# Sequential mutations in a nanobody against a DUF1652 domain-containing protein

Target, a DUF1652 domain-containing protein from Pseudomonadaceae: MNPPSCHDVAELLHRSYPLFDFTCDRQEDGRYLISLQSRYTSTPRTNVIGIHGNELRTDRQVRDLGMELICGLM

Starting binder, a nanobody, with both chains numbered sequentially as shown: EVQLVESGGGLVQPGGSLRLSCTTSTSIDNIFSVGWYRQAPGKQRELVASISRRGYLRYADSMKGRFTISRDNARNTVFLEMNNLTTEDTAVYYCNALVLGEDYPIPHYWGQGTQVTVSS

Every structure and every outcome described here is a model's prediction; none has been measured.

## R58F

Carrying R58F in CDR2, the binder is predicted to bind better than the starting design, and it becomes the incumbent. R58 hydrogen-bonds to the target's T46 and to the backbone of L69, and lies against T46, V48 and G72. F58 gives up both hydrogen bonds but covers T46, V48, L69, G72 and L73. A plausible reason is that an aromatic side chain suits this largely apolar patch better than a charged one.

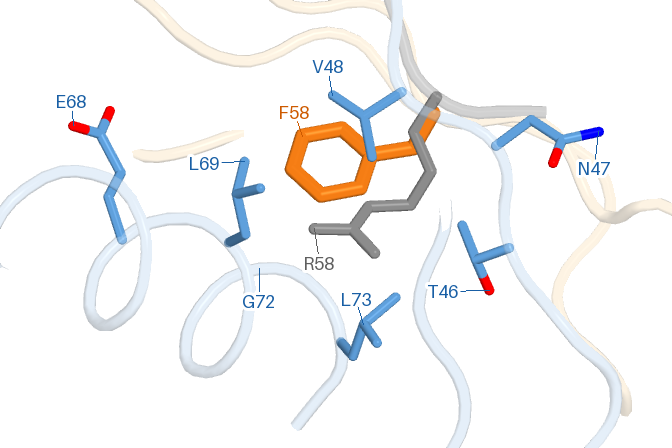
Close-up of R58F, with the old side chain in gray, the new one in orange and target residues, among them T46, V48, L69, G72 and L73, in blue. Dashes in these pictures mark polar contacts in a single prediction; the description keeps to bonds found in a majority of the models.

## F58Q

F58Q, at the same CDR2 position, is predicted to weaken binding to the target by a large margin, so F58 stays. Q58 recovers a hydrogen bond to T46 and still touches T46 and V48, but loses L69, G72 and L73. Nearby, the binder's Y56 exchanges its hydrogen bond to E55 for one to E68, and F32 loses C71. The likely reason is that a polar side chain makes poor use of the apolar surface, which one hydrogen bond does not repay.

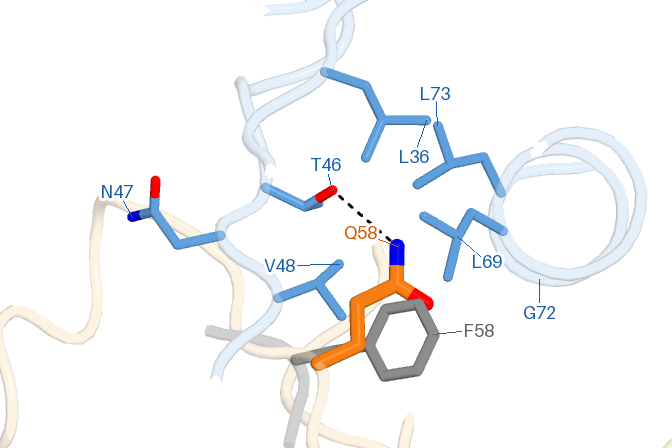
Close-up of F58Q, with target residues including T46, V48, L69, G72 and L73.

## F58I and Y59L

The variant with F58I and Y59L, neighbors in CDR2, shows far poorer predicted binding, and the incumbent stands. I58 keeps only V48 of the five residues that F58 covers. L59 retains the backbone-to-backbone hydrogen bond with N47 but loses Y59's packing against I49. The binder's Y56 also loses its hydrogen bond to E55. Both new side chains are smaller than the aromatic ones they replace, which may explain the lost contact, though the step cannot divide the blame between them.

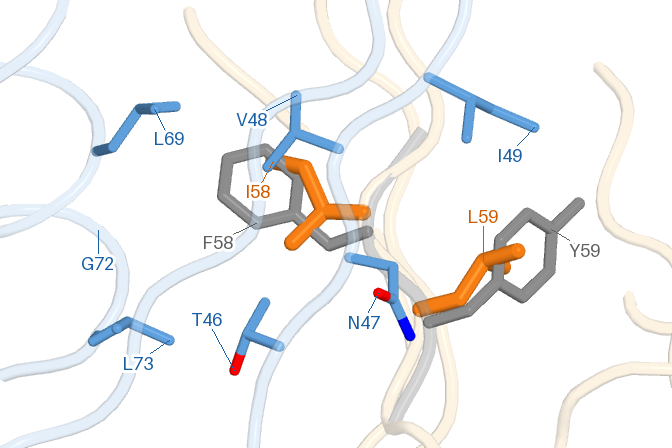
Close-up of F58I and Y59L, with target residues including T46, V48, I49, L69, G72 and L73.

## F32Y and F58T

With F32Y in CDR1 and F58T in CDR2 tried together, binding to the target drops sharply, per model, and neither mutation is kept. In the incumbent, F32 rests on E68, C71 and G72, while F58 covers its usual patch. For the double mutant the model gives no placement of either new side chain that can be trusted, so the contacts cannot explain the result. The loss of an aromatic ring at position 58 is one candidate, but F32Y is not tested apart from it.

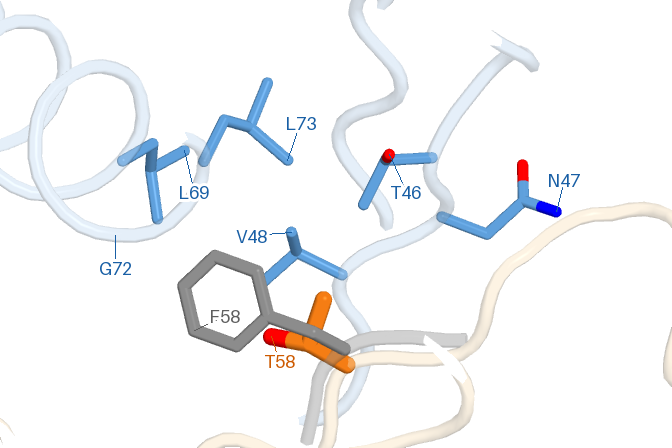
Close-up of F58T, with target residues including T46, V48, L69, G72 and L73.

## F32V and F58M

Under F32V and F58M, the predicted affinity of this binder moves downward, and the incumbent is retained. V32 keeps E68 but loses C71 and G72. M58 holds on to T46, V48, L69 and L73, missing only G72. Elsewhere, the binder's Y37 gains a hydrogen bond to the backbone of G72, and Y56 again trades E55 for E68 as its hydrogen-bonding partner. Valine's small size probably accounts for the reduced contact at position 32; how much each mutation costs is unresolved.

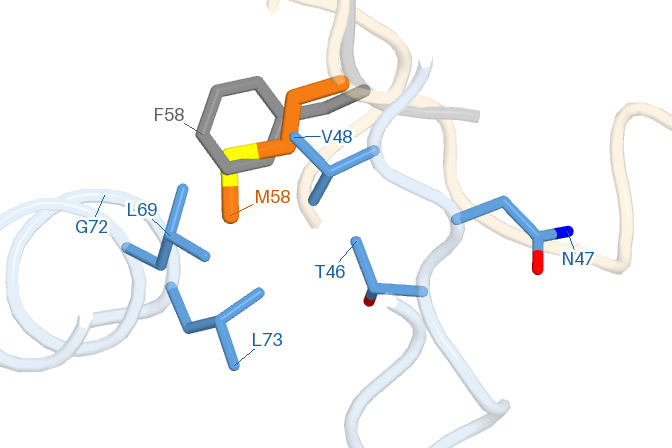
Close-up of F58M, with target residues including T46, V48, L69, G72 and L73.

## R54K and F58S

The binder is altered by R54K and F58S, both in CDR2. Its predicted grip on the target is thereby greatly loosened, and the incumbent remains. K54 preserves the salt bridge with E68 but not the packing that R54 adds to it. S58 makes only marginal contact with T46, N47 and V48. Serine is small and polar, so it probably leaves much of the apolar patch uncovered, although R54K may contribute to the loss.

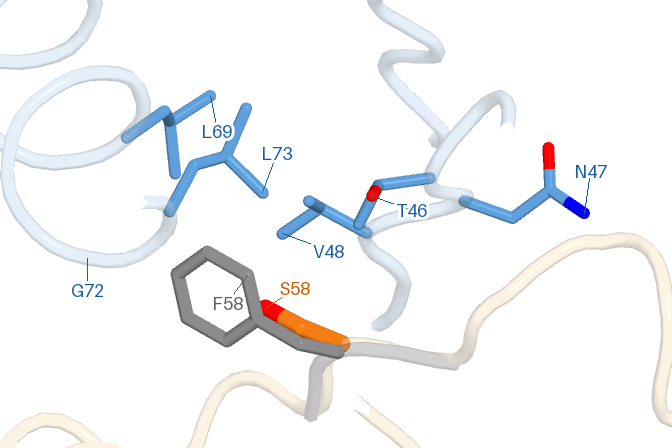
Close-up of F58S, with target residues including T46, V48, L69, G72 and L73.

## Y59T and H108F

Carrying Y59T in CDR2 and H108F in CDR3, the binder is predicted to bind worse than the incumbent, which is kept. T59 maintains the backbone-to-backbone hydrogen bond with N47 but no longer reaches I49. H108 hydrogen-bonds to the backbone of M74; F108 instead packs against that residue. The binder's F58 also loses L73. Threonine's smaller size may explain the lost contact with I49, but the two mutations are not separated.

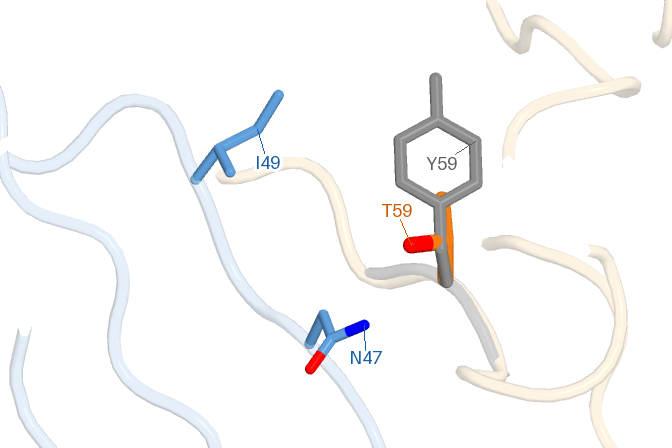
Close-up of Y59T, with target residues N47 and I49.

## L98K and E102R

L98K and E102R, both in CDR3, are predicted to strengthen binding to the target, and the pair is carried forward in a new incumbent. L98 has only marginal contact with C71 and G72; K98 has the same, plus M74. Position 102 has no lasting contact with the target before or after, while the binder's I106 gains C71. These small changes hardly explain the gain. One possibility is charge: both mutations make the binder more positive, and the target site contains the acidic residues E55 and E68.

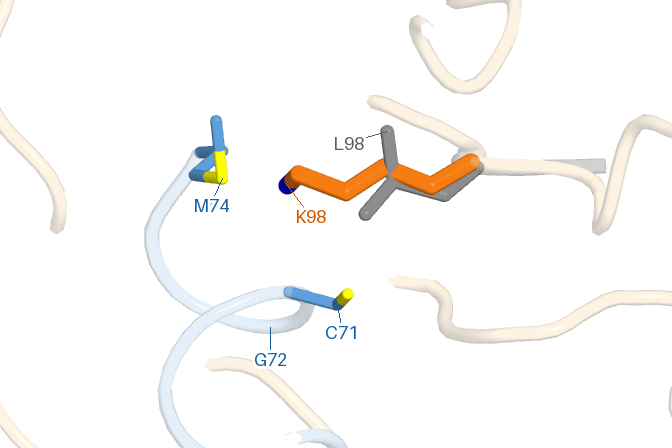
Close-up of L98K, with target residues C71, G72 and M74.

## S33I and S52T

The variant with S33I in CDR1 and S52T in CDR2 shows far poorer predicted binding, and both serines are retained. I33 gains contact with G72, where S33 has no stable partner. T52, like S52, only grazes E68. Meanwhile the binder's R54 loses its packing on E68, and H108 loses its hydrogen bond to the backbone of M74. The added bulk may disturb these neighbors, but which mutation is responsible is not shown.

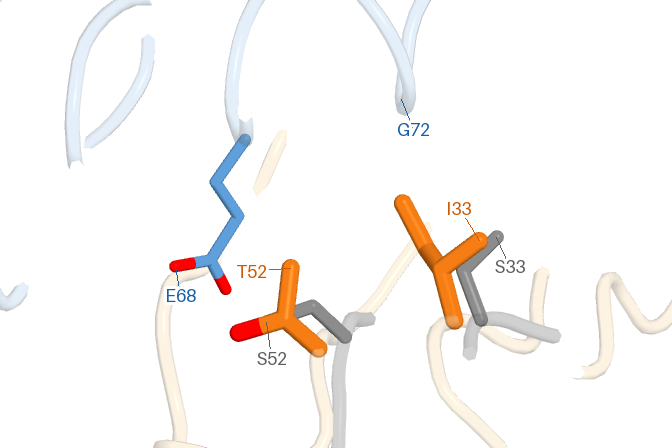
Close-up of S33I and S52T, with target residues E68 and G72.

## R54N, G55M, Y56H and L57F

With R54N, G55M, Y56H and L57F tried as a block in CDR2, binding to the target holds about steady, per model, and the incumbent is left unchanged. N54 replaces the salt bridge to E68 with a hydrogen bond. M55, like G55, makes only slight contact, at I49 and G50. H56 loses L65 and the packing on E68, but hydrogen-bonds to both E55 and E68. F57 keeps L57's backbone-to-backbone hydrogen bond and packing at I49. The new polar contacts may offset the lost ones.

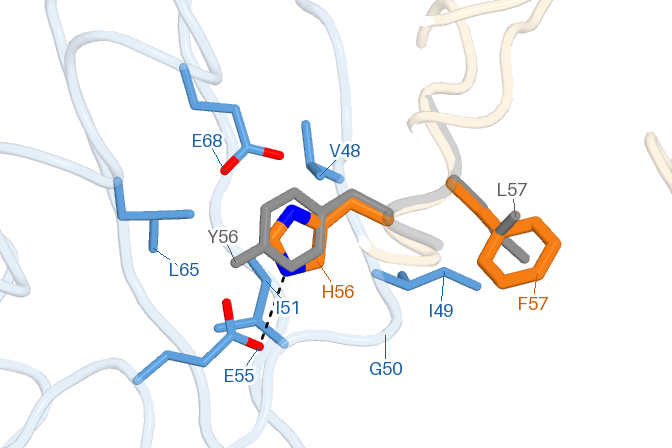
Close-up of Y56H and L57F, with target residues including I49, I51, E55, L65 and E68.

## S52L, G55D, L57V and K98I

Under S52L, G55D and L57V in CDR2 and K98I in CDR3, the predicted affinity of this binder moves far downward, and none is kept. Direct contacts at the four positions scarcely change: L52 still skims E68, D55 skims I49, V57 holds I49 as before, and I98 stays at the margin of C71, G72 and M74. The binder's Y56, however, loses its packing on E55 and E68. Charge may matter, since G55D adds a negative charge and K98I removes a positive one near an acidic site, but the four effects remain entangled.

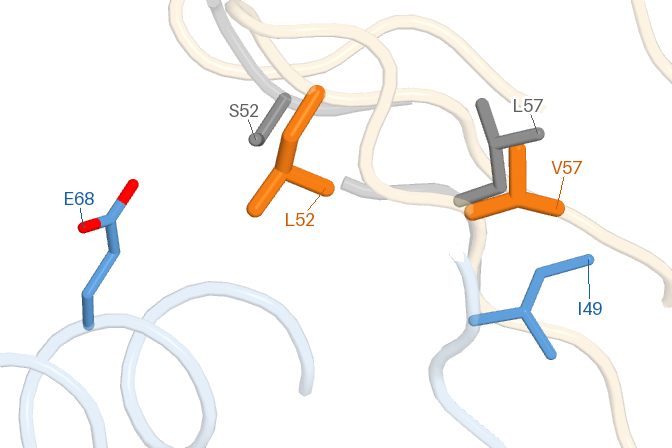
Close-up of L57V and S52L, with target residues I49 and E68.

## L57Y and Y59K

The binder is altered by L57Y and Y59K in CDR2. Its predicted grip on the target is thereby greatly loosened, and the incumbent holds. Y57 keeps the backbone-to-backbone hydrogen bond with I49 but loses the packing there. K59 keeps both its backbone-to-backbone hydrogen bond with N47 and its contact with I49. Other binder residues even gain contacts, including a salt bridge from R54 to E55. The contacts therefore do not account for so large a loss.

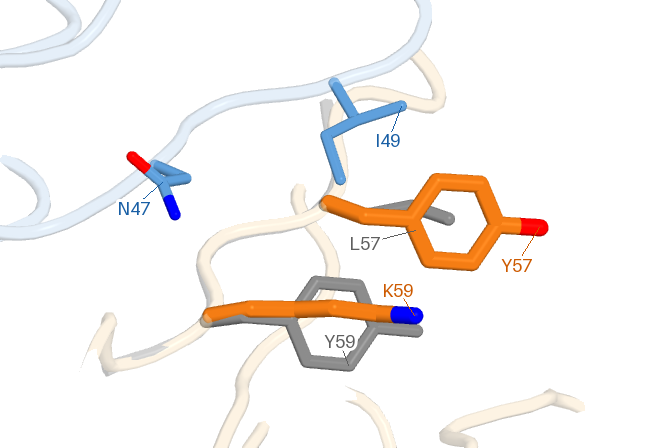
Close-up of Y59K and L57Y, with target residues N47 and I49.

## G101L

Carrying G101L in CDR3, the binder is predicted to bind about like the incumbent, so the mutation is not adopted. Neither G101 nor L101 has a lasting contact with the target, which is consistent with the flat result.

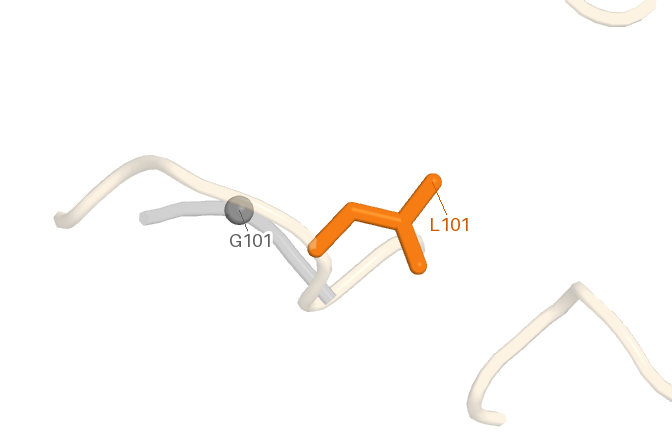
Close-up of G101L, with no target residue close enough to be drawn.

## G101L, Y104G, P105R and H108N

G101L, Y104G, P105R and H108N, all in CDR3, are together predicted to strengthen binding to the target, and the set becomes the new incumbent. G104 gives up Y104's packing on M74, while L101 and R105 have no stable target contact. N108 preserves H108's hydrogen bond to the backbone of M74. Around them, the binder's K98 settles against G72 and M74, and I106 adds M74, although R54 loses its salt bridge with E68. The improved packing may contribute. G101L alone is neutral in the previous step, so the gain probably needs the other mutations.

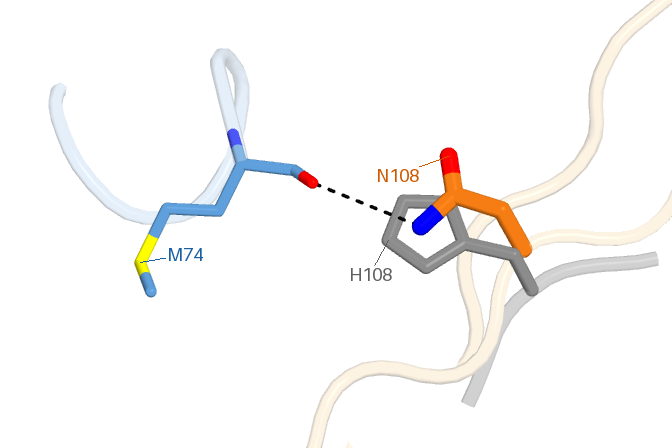
Close-up of H108N, with target residue M74.

## G55S

The G55S variant, in CDR2, shows essentially unchanged predicted binding, and G55 is retained. G55 lies at the edge of I49 and G50; S55 touches only I49, and just as lightly. So small a change in so slight a contact plausibly matters little.

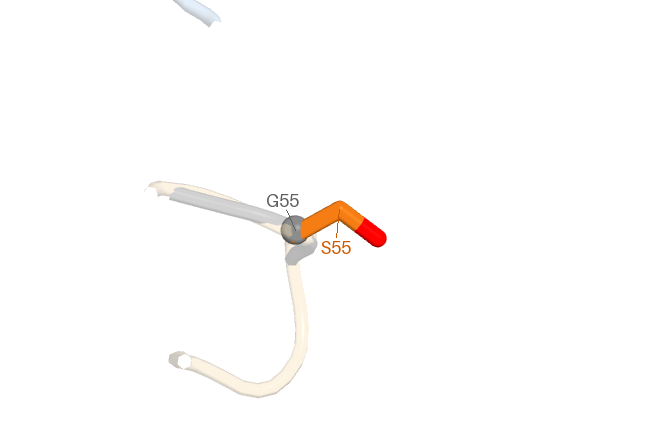
Close-up of G55S, with no target residue close enough to be drawn.

## F32Y, R54E, L57V and F58M

With F32Y in CDR1 and R54E, L57V and F58M in CDR2 tried together, binding to the target drops steeply, per model, and the incumbent stays. Y32 gains a hydrogen bond to E68 but loses C71. E54 abandons the packing on E68 for a marginal position near the target's H52 and E55. V57 keeps L57's contacts, and M58 loses only L73. The binder's Y56 also loses E55. An acidic side chain among acidic target residues probably repels them, though the other mutations may share in the loss.

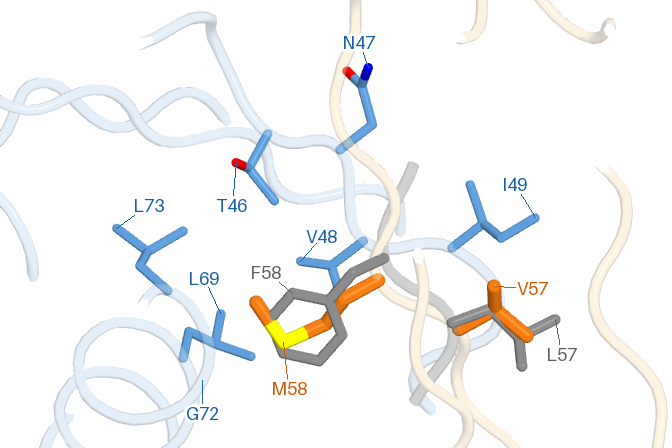
Close-up of F58M and L57V, with target residues including T46, V48, I49, L69, G72 and L73.

## The best design

The overall best is the design that combines R58F, L98K, E102R, G101L, Y104G, P105R and H108N. It is predicted to bind far better than the starting binder.

Best design: EVQLVESGGGLVQPGGSLRLSCTTSTSIDNIFSVGWYRQAPGKQRELVASISRRGYLFYADSMKGRFTISRDNARNTVFLEMNNLTTEDTAVYYCNAKVLLRDGRIPNYWGQGTQVTVSS

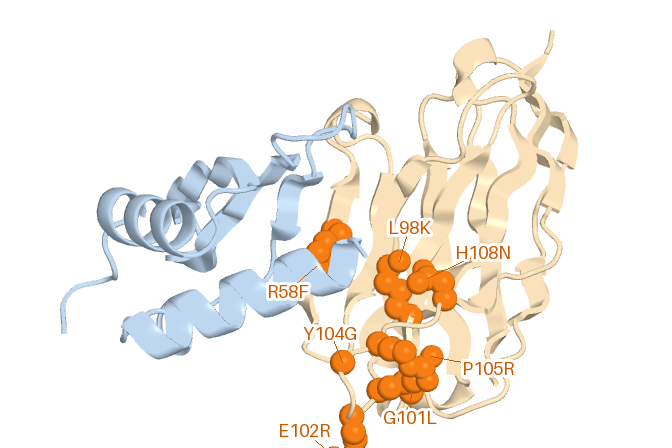
The whole final complex, with the target in pale blue, the binder in pale orange and the side chains that differ from the start as orange spheres.

## What this target wants from a binder

The predictions favor a large aromatic side chain at binder position 58, over the patch formed by T46, V48, L69, G72 and L73. Phenylalanine improves on arginine there, and glutamine alone is far worse. Isoleucine, threonine, methionine and serine appear only in losing combinations, so their separate costs are less certain.

Beside it, Y59 is best kept: leucine, threonine and lysine all occur in losing pairs, even though the backbone-to-backbone hydrogen bond with N47 survives each time. L57 pairs with I49 in the same backbone manner. Phenylalanine there belongs to a neutral set, while valine and tyrosine appear only in losing ones.

Around E55 and E68, the predictions favor side chains that can hydrogen-bond to acids or carry positive charge, and they advise against adding negative charge. Y56 serves well, and histidine is tolerated within a neutral set. At position 54, arginine is the safe choice; asparagine is tolerated in that same set, and glutamate falls in a steep loss. F32 covers E68 and C71, but its replacements are always tested alongside changes at position 58, so its own importance remains open.

In CDR3, lysine at position 98 and asparagine at 108 belong to the improved sets, with N108 hydrogen-bonding to the backbone of M74 and I106 packing on C71 and M74. Positions 55 and 101 tolerate the single changes tried, and offer little to gain by themselves. S33 and S52 are better left small, since enlarging both together is predicted to be costly.